Biochemist: The target is an Eae-like protein from Enterobacteriaceae: MKSEGLTPAQLAERNAEYVTEISRLEQERSALAAENVGLKHAMAVTLEHVSVTDAGQAGVAAMIINDALHHSETPATDAFMAEGKTEARKEGAYFVANRMLAAWKAGFIDDTAKNAADIARMILTSTEFMANAPEGDFDRSFSDGVLEDIAEQLRKGVIQ

The starting minibinder is: MTRVEKAAILMAKIRKRFLRSAYGGSPKKKKVILSIHEDFLSFMAQNFTKEQLKELKERVIAQ

Backbone model:
């Protein structure tokens, strides 16, 4: 009697197809969430310029927009956007930690396994004190200043 | 401790380890270490305001 199971190679190919489709669906969900946020933002900004207490058509428009915002609260979209921020922070920490460990394994960082693991653990847990961190412009002067100081210390040849 | 103070402690520990690893190293080893440190600094910078980053730079460099 013939077996109908998939081989390991066939299972791997099917899993790759699922990952691709999941990625596509996640991109669509992210795009829809961004559109939702943009529309709510436009409505909120409009209410900065018209009031429900205004006379005539401006007041009518403000009442319609205010009602739409009240009835279109999006806790699922809001939770999704917050989860995306949290996941991006975790992904950033994983990227840096893994790159450091790979360089250590390749011999570019001369440290013990314990010390390398400790640094990686500190990087991975650093997201705990970044909760509620602002999203803003990257400040290149910060990174350049710290890197220039390190380059100067290496030229001096002294570890303090 | 504030978030900035905690971050400065972490960054100072990592800076010290990278400096020790690069000390006396080849130009290629130093370049790799600086590139990884730049990635770490970019990650940290995304999580702080400009005012906080100014304080962080001062605290880390003073170490």
């Amino acid at each position: 009697m013939k077996s109908e199971g998939l081989t390991p190679a066939q299972l791997a190919e099917r899993n790759a197809e699922y990952v691709t489709e999941i990625s596509r669906l996640e991109q669509e969900r992210s795009a829809l969430a961004a559109e939702n946020v943009g529309l709510k933002h436009a409505m909120a900004v409009t209410l900065e310029h018209v009031s429900v207490t205004d006379a005539g058509q401006a007041g009518v428009a403000a009442m319609i927009i205010n009602d739409a915002l009240h009835h279109s609260e999006t806790p699922a979209t809001d939770a999704f956007m917050a989860e995306g921020k949290t996941e991006a922070r975790k992904e950033g920490a994983y990227f840096v930690a893994n790159r450091m460990l790979a360089a250590w394994k390749a011999g570019f960082i001369d440290d013990t396994a314990k010390n390398a693991a400790d640094i990686a653990r500190m990087i991975l847990t650093s997201t705990e004190f970044m909760a509620n961190a602002p999203e803003g412009d990257f400040d290149r002067s910060f990174s350049d200043g710290v890197l220039e100081d390190i380059a100067e210390q290496l030229r001096k040849g002294v570890i303090q | 401790m504030t978030r900035v103070e905690k971050a400065a402690i972490l960054m100072a520990k990592i800076r010290k380890r990278f400096l020790r690893s690069a000390y006396g190293g080849s130009p290629k080893k130093k370049k790799v270490i600086l590139s990884i440190h730049e990635d770490f600094l970019s990650f940290m910078a995304q999580n702080f305001t400009k005012e906080q980053l100014k304080e962080l730079k001062e605290r880390v460099i003073a170490q």

Structural biologist: Every structure and effect here is computed rather than measured, with each effect reflecting how a model rates the predicted interface.

Biochemist: What does F40Y do, in the binder's second helix?

Structural biologist: It comes out ahead in the prediction and becomes the baseline. F40 lies against target V96, whereas the tyrosine meets target I123 and S126 and hydrogen-bonds to S126. Binder L10 also gains target T125 and S126, although binder R17 loses its salt bridge to target D111. The likely advantage is a ring that still packs while its hydroxyl finds a polar partner.

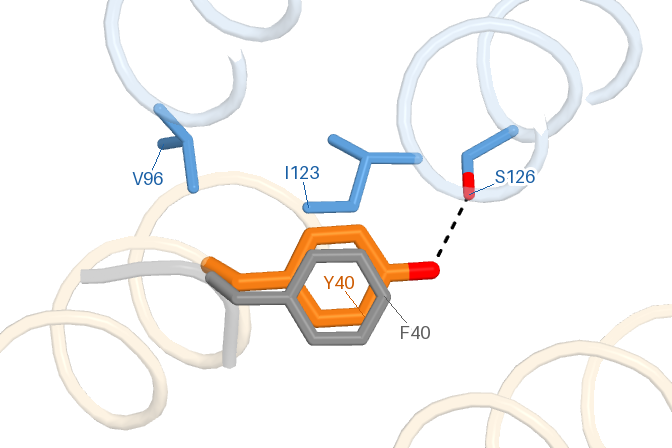
F40Y beside target V96, I123 and S126, with the old side chain gray, the new one orange and target residues blue. These views use one predicted model apiece and draw its polar contacts as dashes; the text follows the consensus of the predictions, so the two can differ.

Biochemist: With Y40 in place, what about I14H/L41F?

Structural biologist: Predicted affinity is far lower. In the baseline, binder I14 touches target M122 and I123, and L41 nestles among target F142, S143, V146 and L147. The variant has no reliable placement on the target. Histidine may be too polar, or phenylalanine too bulky, but their effects can't be separated.

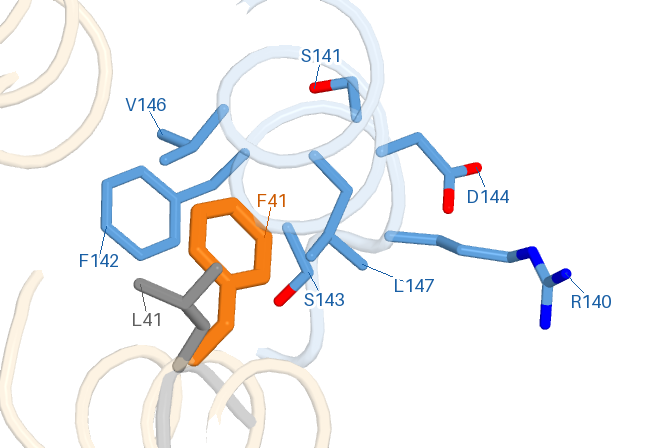
L41F overlaid on the baseline pose, near target F142, S143, V146 and L147.

Biochemist: And L34Y, in helix 2?

Structural biologist: That design is expected to be a much weaker binder. L34 only grazes target L147 and I150, yet with tyrosine the binding arrangement becomes uncertain. A larger, rigid side chain might fit poorly, but such light contacts don't explain the size of the loss.

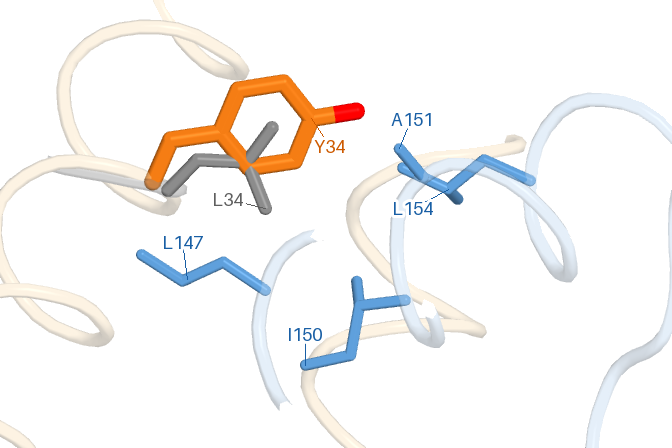
L34Y overlaid on the baseline pose, near target L147, I150 and L154.

Biochemist: How does A7L fare, in helix 1?

Structural biologist: It comes out behind in the prediction. Both alanine and leucine rest against target F129, so the added bulk finds no new partner. Meanwhile, binder M44 loses that same F129, and binder F18 loses target I123. Leucine may nudge the surfaces apart, and the baseline keeps alanine.

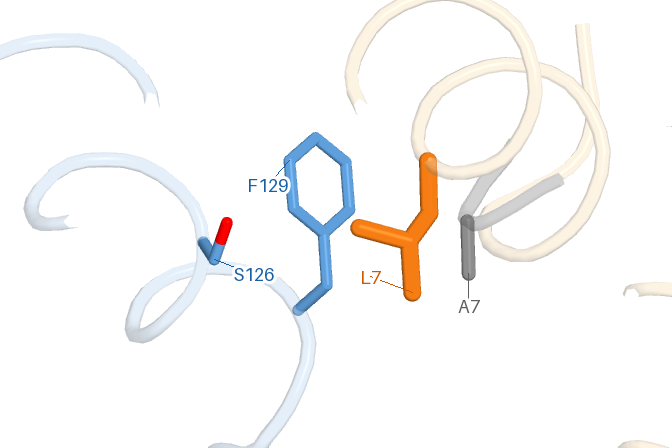
A7L beside target S126 and F129.

Biochemist: What happens with T49W, in the loop after helix 2?

Structural biologist: The swap is predicted to be strongly deleterious. T49 sits against P134 in a target loop, and the tryptophan design cannot be positioned with any certainty. This meeting of two loops may lack room for an indole ring.

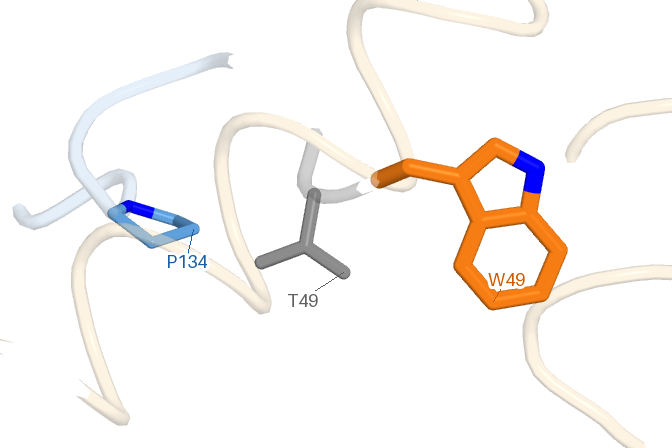
T49W overlaid on the baseline pose, near target P134.

Biochemist: What about R3W, near the start of helix 1?

Structural biologist: It falls far behind in the prediction. R3 both leans on target F129 and hydrogen-bonds to its backbone. Tryptophan could in principle stack with phenylalanine, but it lacks arginine's flexible reach to a backbone oxygen. That is only a possible cause, since no dependable complex emerges.

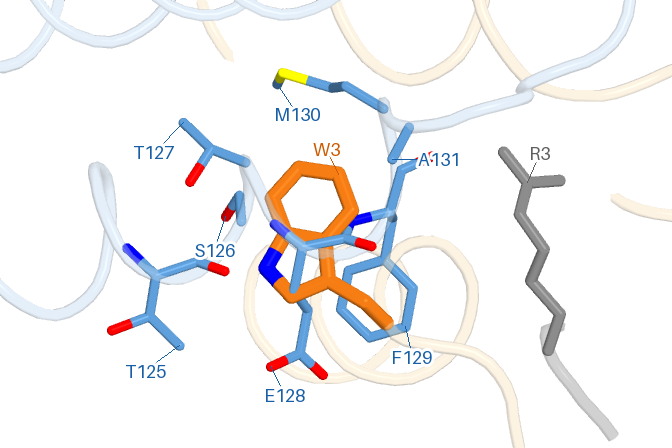
R3W overlaid on the baseline pose, near target E128, F129 and M130.

Biochemist: And I36W, in helix 2?

Structural biologist: Predicted affinity drops sharply. I36 fits against target R99 and M100, where the arginine's carbon stem and the methionine offer a nonpolar surface. The variant's position is unresolved, but I suspect tryptophan overfills a space suited to isoleucine.

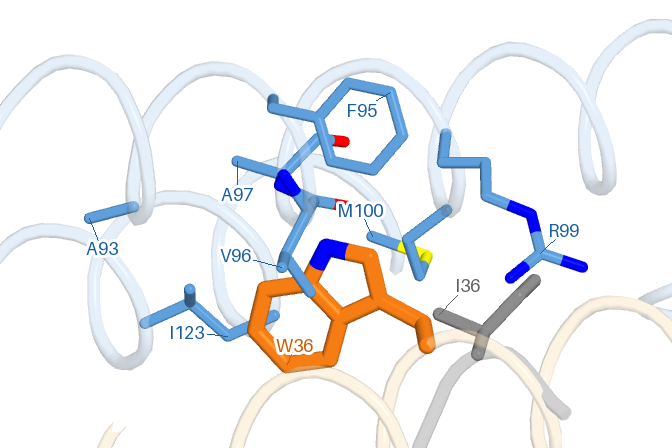
I36W overlaid on the baseline pose, near target V96, R99 and M100.

Biochemist: What does the pair F18W/L53I do?

Structural biologist: It is expected to give a far weaker binder, with no clear docking arrangement. Binder F18, in helix 1, contacts target M100 and I123, while L53, in helix 3, contacts target F142. Both swaps stay hydrophobic, which points to size or shape, though either could be responsible.

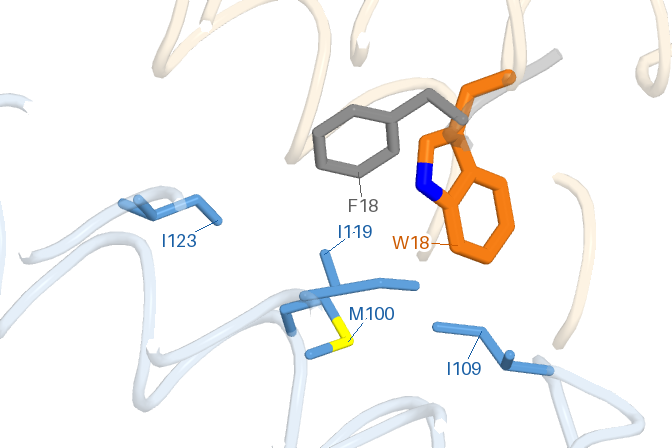
F18W overlaid on the baseline pose, near target M100, I109, I119 and I123.

Biochemist: How about M11I, in helix 1?

Structural biologist: It is predicted to be highly deleterious. M11 reaches target F142, and the isoleucine design has no trustworthy fit. Methionine is long and flexible, whereas isoleucine branches next to the backbone, so it may fall short of the ring or crowd its own neighbours.

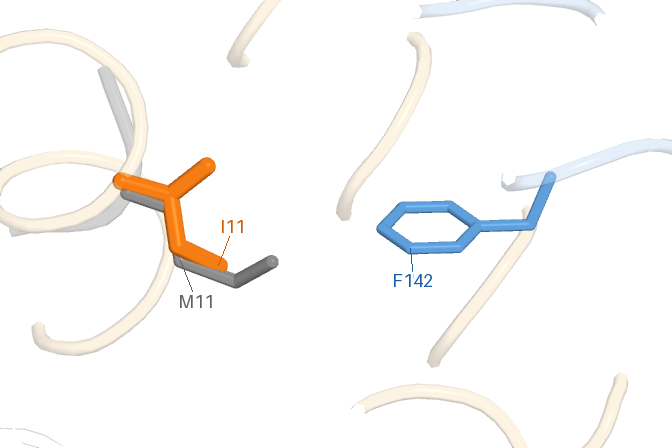
M11I overlaid on the baseline pose, near target F142.

Biochemist: What comes of F43V, in helix 2?

Structural biologist: Predicted affinity is higher, so the baseline now carries F40Y/F43V. In the preceding baseline, F43 touches target G92, while valine reaches both G92 and A93. Those small residues leave the target's helix backbone exposed, and a compact side chain probably settles against it more easily than a ring.

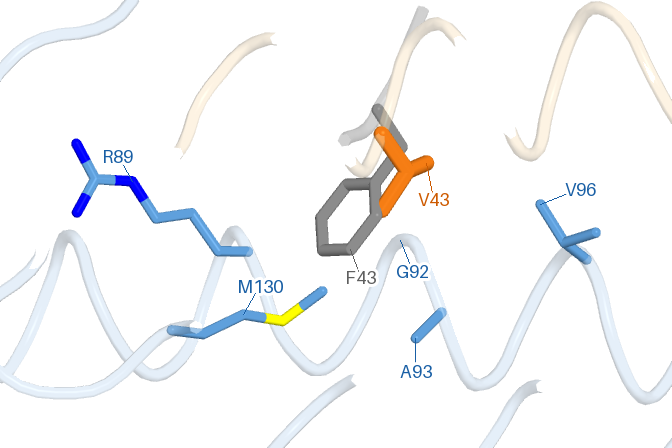
F43V beside target G92, A93 and V96.

Biochemist: And D39P, a turn earlier?

Structural biologist: That design lands far behind in the prediction, without a credible bound structure. D39 forms a salt bridge with target R99. Proline removes the charge and also lacks the backbone amide hydrogen that a helix uses, so the loss could reflect a missing ion pair, a distorted helix or both.

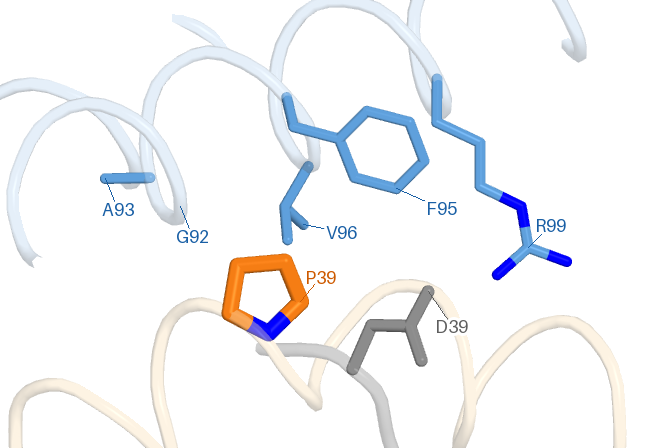
D39P overlaid on the baseline pose, near target F95, V96 and R99.

Biochemist: What about S21L/N47S, toward the ends of helices 1 and 2?

Structural biologist: This is expected to be a stronger binder, and both swaps join the baseline. S21 only skims target I109 and D111, while leucine packs against both. N47 rests on target M130 and A133, which serine merely brushes. Elsewhere, binder Y23 gains target L154, though some packing is lost, including binder A45 on target F142. Leucine's added nonpolar surface is a plausible cause, but neither swap appears alone.

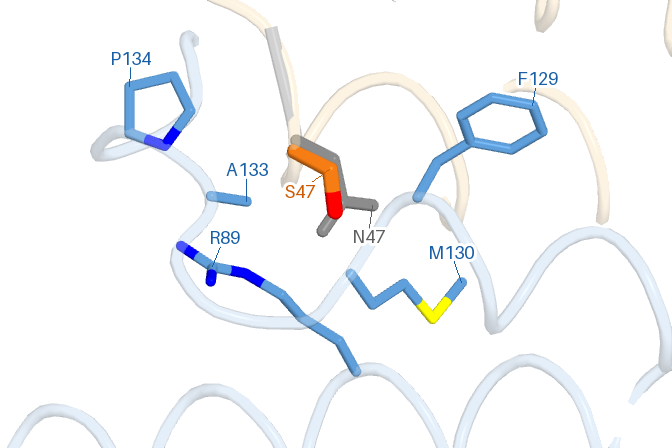
N47S beside target R89, M130, A133 and P134.

Biochemist: How does R15L do, in helix 1?

Structural biologist: Its predicted affinity is much lower. R15 makes a salt bridge with target D149 and lies along I150, whereas leucine finds no consistent partner. The binder shifts, its L19 losing target Q153 and L154, and its A22 also losing L154. The ion pair seems to hold this stretch in register.

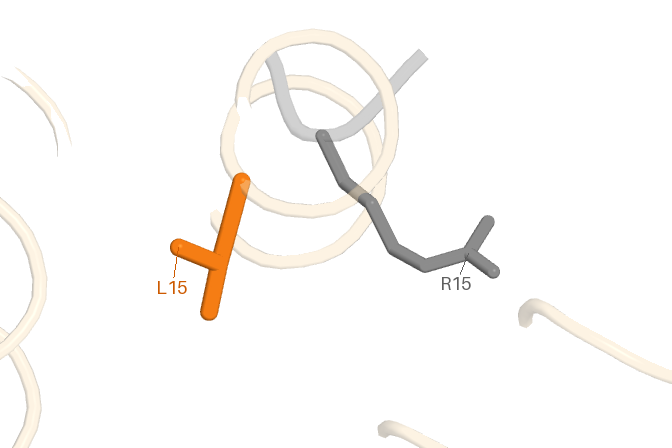
R15L with the old binder overlaid on the new pose and no target residue close enough to draw.

Biochemist: And S35Y, in helix 2?

Structural biologist: The prediction puts it far behind. S35 hydrogen-bonds to target R99 through both its side chain and its backbone. Tyrosine also has a hydroxyl, but at the far end of a large ring, where it probably cannot reproduce that close geometry. Where this variant would sit is unclear.

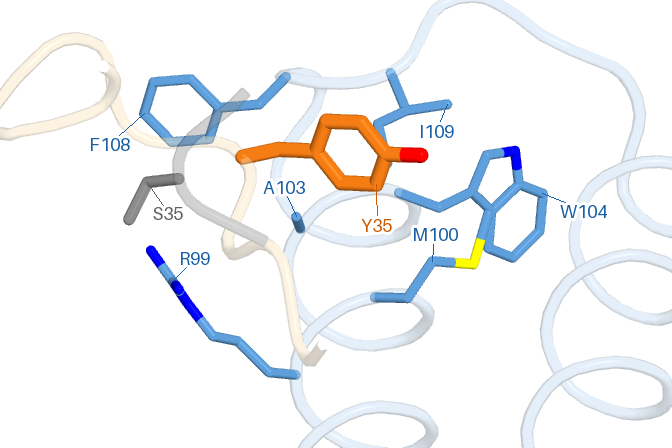
S35Y overlaid on the baseline pose, near target R99, M100, A103 and F108.

Biochemist: What is the effect of R17M/V43F?

Structural biologist: The pair is predicted to be deleterious, so neither is kept. In helix 1, methionine retains R17's packing with target I119 and M122. At binder position 43, phenylalanine keeps target G92 but trades A93 for F95 and V96. Elsewhere, binder L10, K13 and L21 gain contacts while F18 loses one, so more contacts need not mean a better design. The result agrees with the earlier preference for valine, although R17M may contribute.

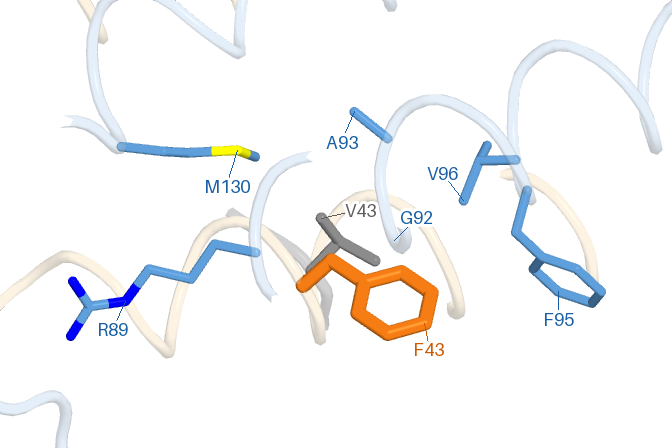
V43F beside target G92, A93, F95 and V96.

Biochemist: And L41N/I61V, in helices 2 and 3?

Structural biologist: A much weaker binder is expected, and no convincing complex forms in the model. Asparagine puts a polar amide where L41 meets target F142, V146 and L147, while valine shortens I61, which touches target D149. Losing the hydrophobic leucine looks the costlier change, but that is an inference from chemistry.

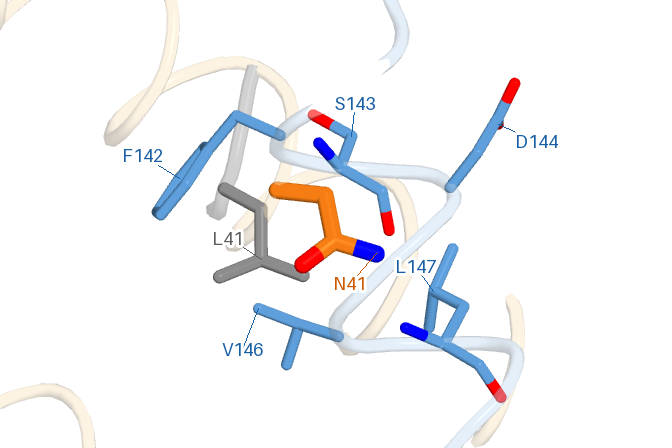
L41N overlaid on the baseline pose, near target F142, V146 and L147.

Biochemist: Which design is best overall?

Structural biologist: S21L/F40Y/F43V/N47S, which comes out far ahead of the start in the prediction and has a confidently modelled interface: MTRVEKAAILMAKIRKRFLRLAYGGSPKKKKVILSIHEDYLSVMAQSFTKEQLKELKERVIAQ

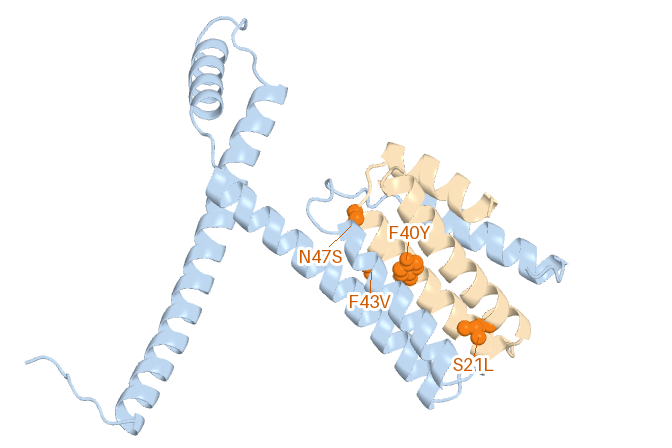
The whole final complex, with the target pale blue, the binder pale orange and side chains that differ from the start as orange spheres.

Biochemist: So what does this target want from a binder?

Structural biologist: The predictions favor closely fitted nonpolar packing, held in place by a few polar anchors. On the binder, those anchors are arginine at 3 for the backbone of target F129, arginine at 15 for target D149, serine at 35 and aspartate at 39 for target R99, and tyrosine at 40 for target S126.

For packing, they favor small side chains at binder 7 and 43, facing target F129 and G92/A93 respectively. They also favor flexible methionine at 11 for target F142, medium aliphatic residues at 34 and 36, and threonine at 49 for target P134. Binder I14, F18, L21, L41 and L53 cover further hydrophobic patches, although the evidence for each comes only from paired swaps.

They disfavor large aromatics at binder 3, 34, 35, 36, 43 and 49, proline at 39 within the helix, and trading the salt bridge at 15 for a nonpolar side chain. Even a mild-looking swap such as M11I can cost much predicted affinity, so a side chain needs a suitable shape as well as suitable chemistry.